The target is a DUF4019 domain-containing protein from Halomonadaceae.

Target sequence: MRKLLALCFTTLLLTLPAYAKASVQAAEAAALAWLAAVDRGEYQQAWDEASPLLQAPLSAAMLQRTISLSRRDFGAAETRRRVRVSQYTSMPGAPRGDYKEFTFQTRFENNPRVMEVVTPHLENGTWRVSGYYIE

Starting minibinder sequence: MKKRIRIEIGGEGTEKVARRRPPLLEFLDVEGYELVSLVRARDARELRRAVEEQLNSVEADDDDSYVLRVVMLRDGGAYVGAYRRRR

The predicted pose of the binder on its target:
């Protein structure tokens, strides 16, 4: 009879990366959904679905104005891919929490390589965008 | 050529135990930038007005890189800082 050795120790270790990947995927989905609203010019929707951290200093009209200034002369967004993700529990001047900072490389009609930084914040089980800027 | 405006939104953290709380100026320090305006807002209405005024000022300036940083306070107010890239 061959003895079968149980691999229980390796099974537990394999689940840790799956939890981390799912958290990143959920945060990224929120960032991309928010960017899709911005790209369509649906700034009221983008504002409504944002974190209270973004909503407090900005009206929807001011959000539109800020993004339009940052994207001036770029034209329409065409393609986007994630090039970096960073995680923070504290940022300068921010409440403690769970932040995931995504950097996307985005091609626009008139600017082929733009680095967009979008930062969802975990709020009661839901990721909501709390920050946006262009590097 | 292109104008870049970075709005950073945050608040004072609370440390439970004998950790040093950073001073307000440390929260307002942005590496590579100099603070060029600082406004105290007492409530949400003043906050939005202060941000709009800073945005107007930044739009009128010829410089191409700014940071607007908002530090939310526990009393419901905020500081609004505008920063220009250090020369």
């Amino acid at each position: 009879m061959r003895k079968l050795l149980a691999l229980c120790f390796t099974t537990l270790l394999l689940t840790l990366p799956a939890y981390a990947k799912a958290s990143v995927q959920a945060a990224e989905a929120a960032a991309l959904a928010w960017l899709a609203a911005v790209d369509r010019g649906e700034y009221q929707q983008a504002w409504d679905e944002a974190s209270p951290l973004l909503q407090a200093p900005l009206s929807a009209a001011m959000l539109q104005r800020t993004i339009s200034l940052s994207r001036r002369d770029f034209g329409a967004a065409e393609t986007r891919r994630r090039v970096r993700v960073s995680q923070y529990t504290s940022m300068p001047g921010a409440p403690r929490g769970d932040y995931k900072e995504f950097t996307f490389q985005t091609r626009f009609e008139n600017n082929p390589r733009v680095m967009e930084v979008v930062t969802p914040h975990l709020e009661n089980g839901t990721w909501r965008v709390s920050g946006y800027y262009i590097e | 050529m292109k104008k870049r405006i970075r709005i950073e939104i945050g608040g004072e953290g609370t440390e439970k135990v004998a950790r040093r709380r950073p001073p307000l100026l440390e929260f307002l320090d942005v590496e590579g930038y100099e603070l060029v305006s600082l406004v105290r807002a007492r409530d949400a209405r003043e906050l939005r007005r202060a941000v709009e005024e800073q945005l107007n000022s930044v739009e009128a300036d010829d410089d191409d890189s700014y940071v607007l940083r908002v530090v939310m306070l526990r009393d419901g107010g905020a500081y609004v800082g505008a920063y220009r890239r250090r020369r």

All structures and effects on binding described here are computed rather than measured.

## Variant 1: binder positions 55 and 56

Together, Leu55→Gln and Asn56→Glu are predicted to make binding much weaker. In the starting design, our first template, both residues lie on the binder's second helix and meet target Arg65, leucine by packing and asparagine by a hydrogen bond. The variant cannot be placed reliably on the target. Lost nonpolar contact may contribute, but neither mutation is tested alone.

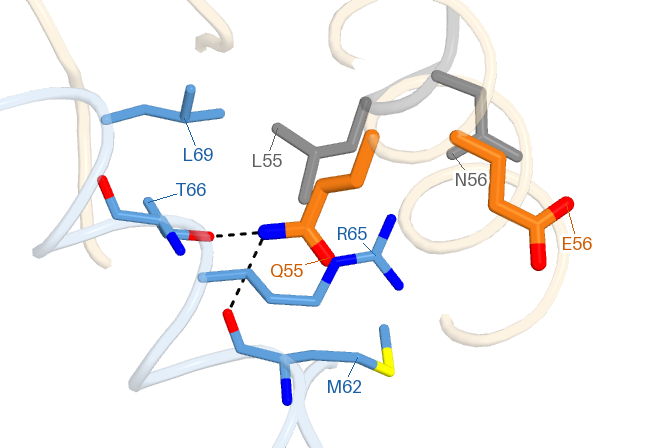
Leu55→Gln and Asn56→Glu near target Met62, Arg65, Thr66 and Leu69, with old side chains gray, new ones orange and target residues blue. Here and below, any dashes link polar atoms that lie close in one sampled model; a bond that most other predictions lack is treated as absent in the text.

## Variant 2: positions 47 and 52

With Leu47→Asp and Glu52→Ala, the binder is expected to bind far worse. On the same helix, Leu47 covers target Ala56 and Pro57, while Glu52 rests against target Met62. No dependable complex emerges. Placing a charge against a nonpolar patch could be costly, as could shortening residue 52.

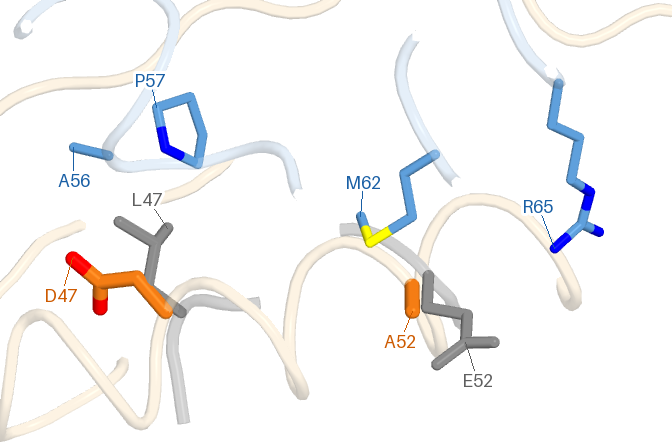
Leu47→Asp and Glu52→Ala, laid onto the template's pose, near target Ala56, Pro57, Met62 and Arg65.

## Variant 3: positions 7 and 9

Modelled binding by the Ile7→Phe, Ile9→Phe variant resembles that of the template, which is retained. Both sites are on the binder's first strand. Residue 7 keeps target Thr66 and adds Leu58; residue 9 keeps target Leu53 but trades Leu54 and Pro57 for Ser130. The gains and losses may cancel.

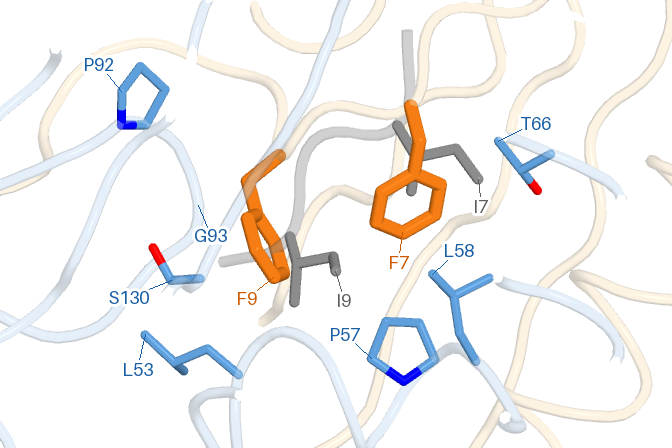
Ile7→Phe and Ile9→Phe among target Leu53, Pro57, Leu58, Thr66 and Ser130.

## Variant 4: positions 9 and 48

On this prediction, Ile9→Tyr with Arg48→Asn would weaken binding greatly. Ile9 sits among target Leu53, Leu54 and Pro57, and Arg48, on the second helix, hydrogen-bonds to the target backbone at Gln55 and Ala56. The variant's position is uncertain. Tyrosine's hydroxyl may suit the nonpolar site poorly, or asparagine may be too short to reach the backbone.

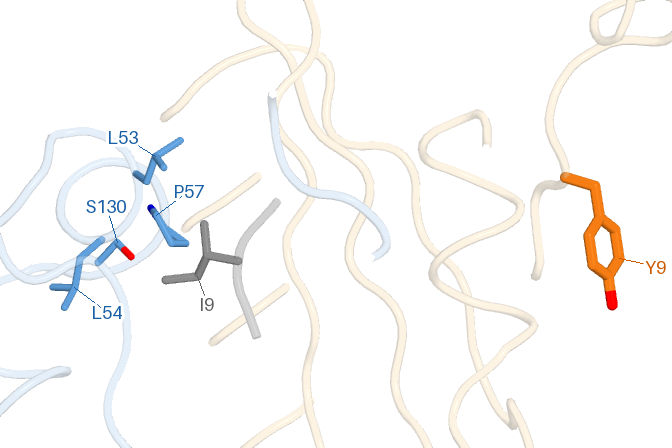
Ile9→Tyr, laid onto the template's pose, near target Leu53, Leu54, Pro57 and Ser130.

## Variant 5: positions 7 and 48

Ile7→Phe and Arg48→Lys make the binder bind better in the model, and this variant becomes the template. Phe7 moves from target Thr66 to Pro57 and Leu58. Lys48 preserves arginine's backbone hydrogen bonds and also lies against target Leu58 and Met62, while binder Glu52 gains a salt bridge to target Arg65. Fuller nonpolar coverage plausibly helps, though this comparison cannot divide the credit.

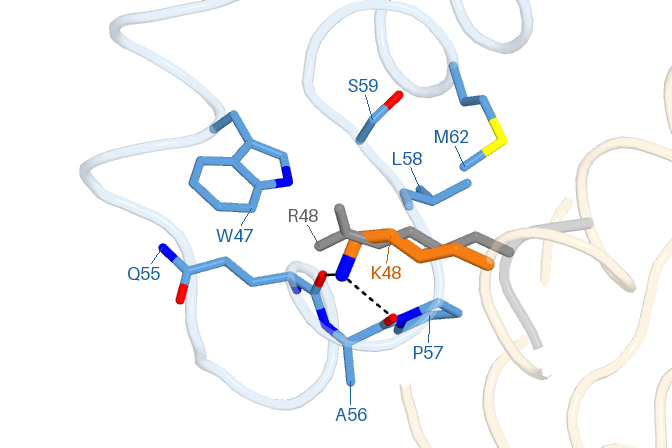
Arg48→Lys beside target Gln55, Ala56, Leu58 and Met62.

## Variant 6: positions 11 and 48

Predicted binding by the Gly11→Gln, Lys48→Arg variant trails that of the template. On the first strand, residue 11 exchanges a backbone hydrogen bond with target Gly93 for a hydrogen bond to target Tyr99. Arg48 retains its backbone partners but touches target Pro57 in place of Leu58 and Met62. Either change could be responsible.

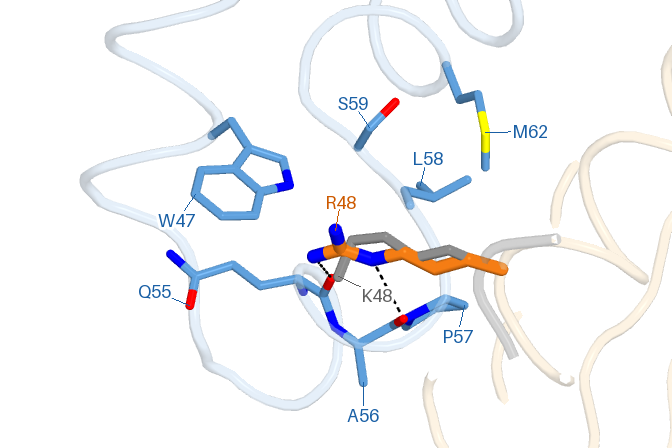
Lys48→Arg near target Gln55, Ala56, Pro57, Leu58 and Met62.

## Variant 7: position 11

Gly11→Gln alone is computed to make binding weaker. The binder shifts, the backbone bond to target Gly93 disappears, and glutamine settles against target Ala94. In this template, the added side chain apparently finds no polar partner to repay the lost bond.

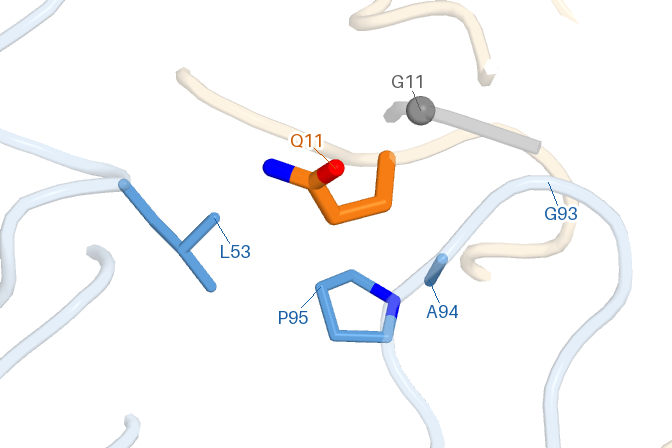
Gly11→Gln near target Gly93, Ala94 and Pro95.

## Variant 8: position 4

With Arg4→Pro, the binder is predicted to bind worse. Arg4, on the first strand, hydrogen-bonds to the backbone of target Glu135, whereas proline simply contacts target Ser70. The salt bridge from binder Glu52 to target Arg65 also goes. Proline cannot donate hydrogen bonds and fits strands poorly, which may explain the decline.

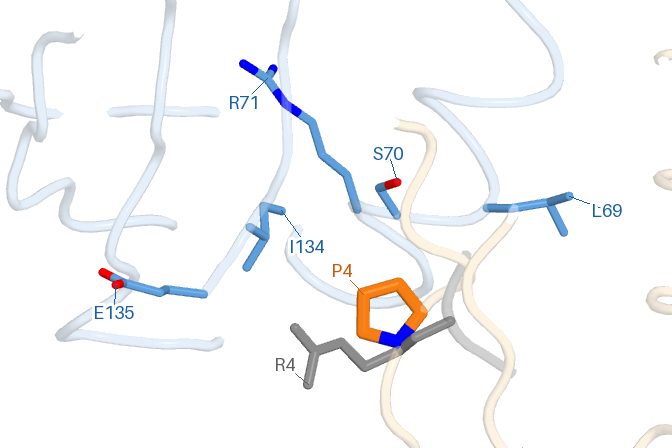
Arg4→Pro near target Ser70, Ile134 and Glu135.

## Variant 9: positions 48 and 56

Computed binding by the Lys48→Arg, Asn56→Asp variant falls below that of the template. Arg48 again exchanges target Leu58 and Met62 for Pro57. Asp56 turns a hydrogen bond with target Arg65 into a salt bridge, but binder Glu52 loses its own bridge to that arginine. The new charge may therefore only replace an existing pairing.

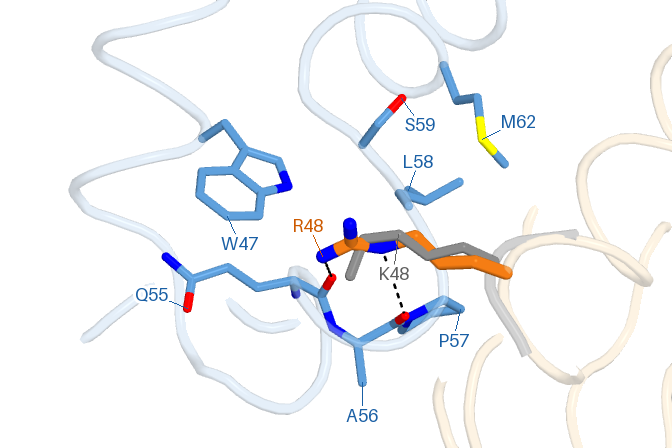
Lys48→Arg beside target Gln55, Ala56, Pro57, Leu58 and Met62.

## Variant 10: positions 5 and 72

On this prediction, Ile5→Leu with Met72→Leu would make binding much stronger, and both pass into the template. Leu5, on the first strand, keeps the contact with target Leu69 and the backbone hydrogen bond to Ser70, and adds Thr66. On the third strand, Met72 only grazes the target, whereas Leu72 forms a backbone hydrogen bond with target Gly93.

Binder Arg4 also gains contacts with target Phe74 and the Arg72 backbone, although binder Lys3 approaches the like-charged Arg72. The first strand may be better seated, but neither leucine can be credited alone.

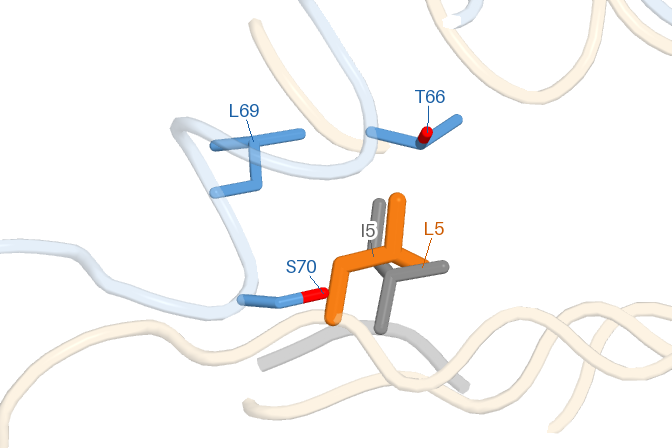
Ile5→Leu against target Thr66, Leu69 and Ser70.

## Variant 11: positions 3 and 52

Lys3→Leu and Glu52→Asp are expected to make the binder bind far worse. Lys3 lies in a loop near target Arg72, and Glu52 both touches target Met62 and pairs with Arg65. Despite removing a possible repulsion, the variant yields no reliable complex. Aspartate may be too short for glutamate's two roles, or lysine may matter more than its contacts suggest.

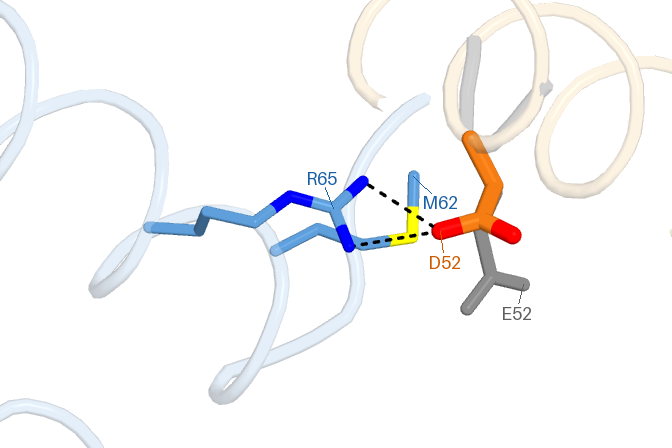
Glu52→Asp near target Met62 and Arg65.

## Variant 12: position 48

Modelled binding by the Lys48→Arg variant falls far short of the template's. Both residues hydrogen-bond to the target backbone at Gln55 and Ala56. Lysine also lies along target Ala56, Pro57 and Leu58, whereas arginine meets Leu58 and Met62, and binder Arg4 loses its bond to the target Arg72 backbone. These changes hardly explain so large a drop, but the isolated mutation shows a preference for lysine, perhaps for its smaller tip.

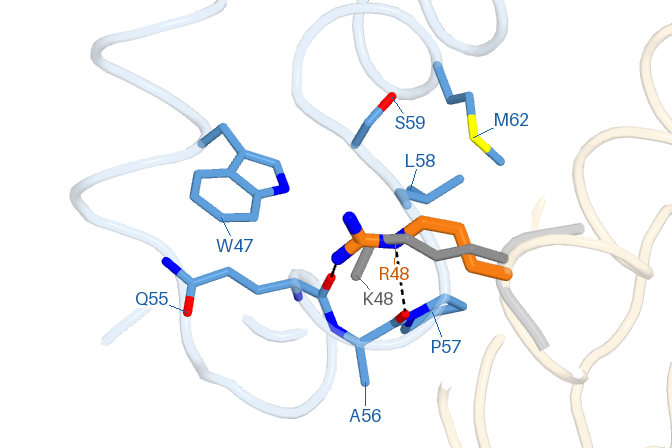
Lys48→Arg among target Gln55, Ala56, Pro57, Leu58 and Met62.

## Variant 13: position 11

Gly11→Gln is predicted to strengthen binding here and is carried forward. Glycine's backbone bond, now with target Pro92, gives way to a hydrogen bond from glutamine to target Tyr99. Binder Thr14 gains contacts with target Ser90 and Tyr99, including a backbone bond to Ser90, while binder Leu72 loses its bond to target Gly93.

The same mutation lowered predicted binding in variant 7. The two leucines introduced since then may position the binder so that glutamine and the following loop engage together.

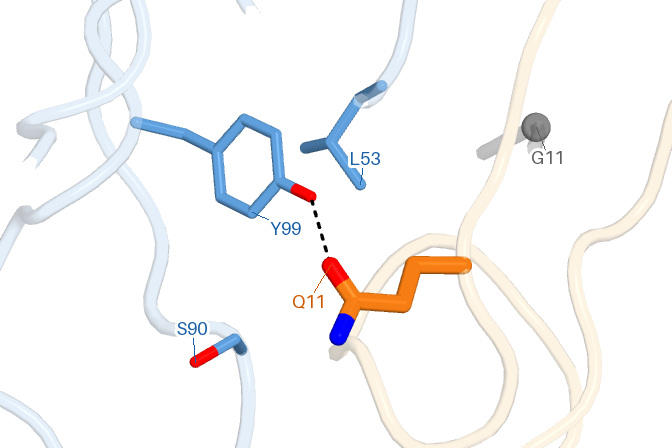
Gly11→Gln near target Ser90 and Tyr99, with the old binder laid onto the new pose.

## Variant 14: position 3

With Lys3→Trp, the binder binds much worse in the model. Tryptophan keeps lysine's contact with target Leu69 and removes the charge near target Arg72, but the binder shifts. Binder Lys2, Arg4 and Gln11 lose their links to target Asp73, Phe74 and Tyr99, respectively. As in variant 11, a hydrophobic residue seems a poor substitute at this loop position.

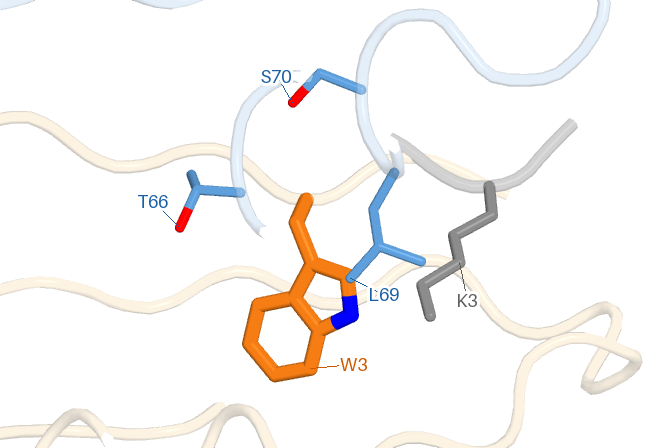
Lys3→Trp near target Thr66, Leu69 and Ser70, with the old binder laid onto the new pose.

## Variant 15: positions 4 and 44

Predicted binding by the Arg4→Pro, Ala44→Arg variant trails that of the template. Proline touches target Ser70 and Phe74 but lacks Arg4's hydrogen bond to the Ser70 backbone. On the second helix, Arg44 contacts target Ala56 more fully than alanine does, yet binder Lys48 loses its bond there, and binder Lys2 loses its salt bridge to target Asp73. The result fits variant 8, although Arg44 may share the cost.

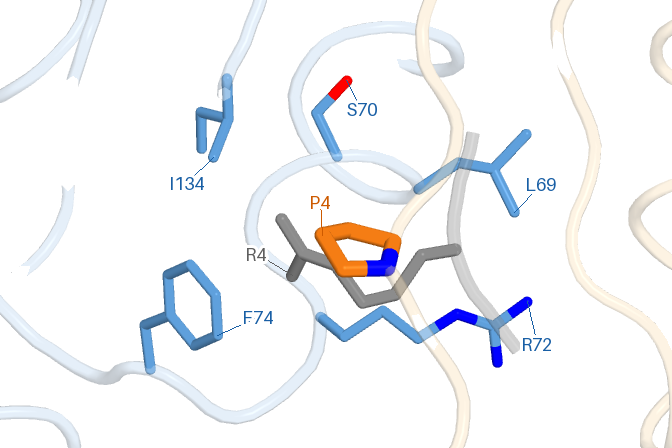
Arg4→Pro near target Ser70, Arg72 and Phe74.

## Variant 16: positions 13 and 44

Gly13→Ala with Ala44→Arg is computed to make binding weaker. Residue 44 only brushes target Ala56, before and after. Ala13 loses glycine's slight contact with target Ser90 and Met91, and binder Thr14 lets go of target Ser90 and Tyr99. The loop may need glycine's flexibility, though the mutations are not separated.

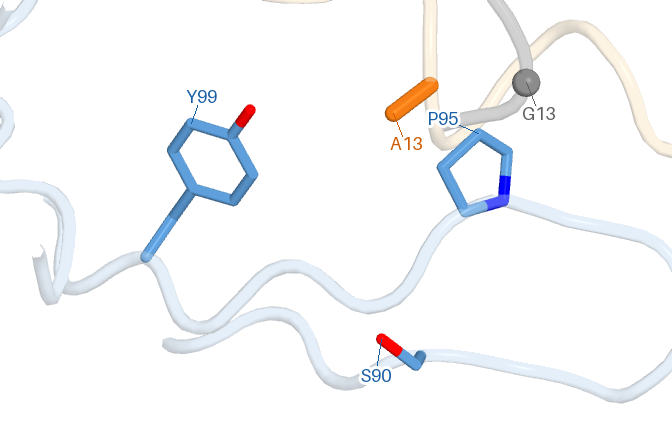
Gly13→Ala near target Ser90, Pro95 and Tyr99.

## What the target favors

The best design is variant 13, which carries Ile5→Leu, Ile7→Phe, Gly11→Gln, Arg48→Lys and Met72→Leu. Its interface is modelled with confidence, and its predicted binding far exceeds that of the starting design.

Final sequence: MKKRLRFEIGQEGTEKVARRRPPLLEFLDVEGYELVSLVRARDARELKRAVEEQLNSVEADDDDSYVLRVVLLRDGGAYVGAYRRRR

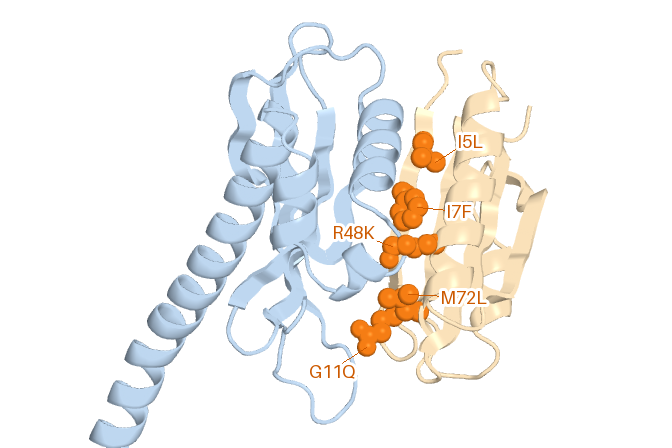
The final complex, with the target pale blue, the binder pale orange and side chains that differ from the start as orange spheres.

The predictions favor a nonpolar center, with binder Leu5, Phe7, Ile9, Leu47, Val51, Leu55 and Leu72 covering the target's helical surface from Leu53 to Leu69. Beside it, they favor lysine at binder position 48, bonded to the target backbone at Gln55 and Ala56. Binder Glu52, Asn56 and Glu59 supply acidic or polar partners for target Arg65.

At the edges, the predictions favor keeping binder Lys3 and a hydrogen-bond donor such as Arg4. Once Leu5 and Leu72 are present, they also favor Gln11 reaching target Tyr99, followed by a loop that retains Gly13 and Thr14.

The clearest things to avoid are arginine at binder position 48, tryptophan at 3 and proline at 4. Paired mutations also suggest caution with polar groups at 9, 47 and 55, shorter side chains at 52, and arginine at 44.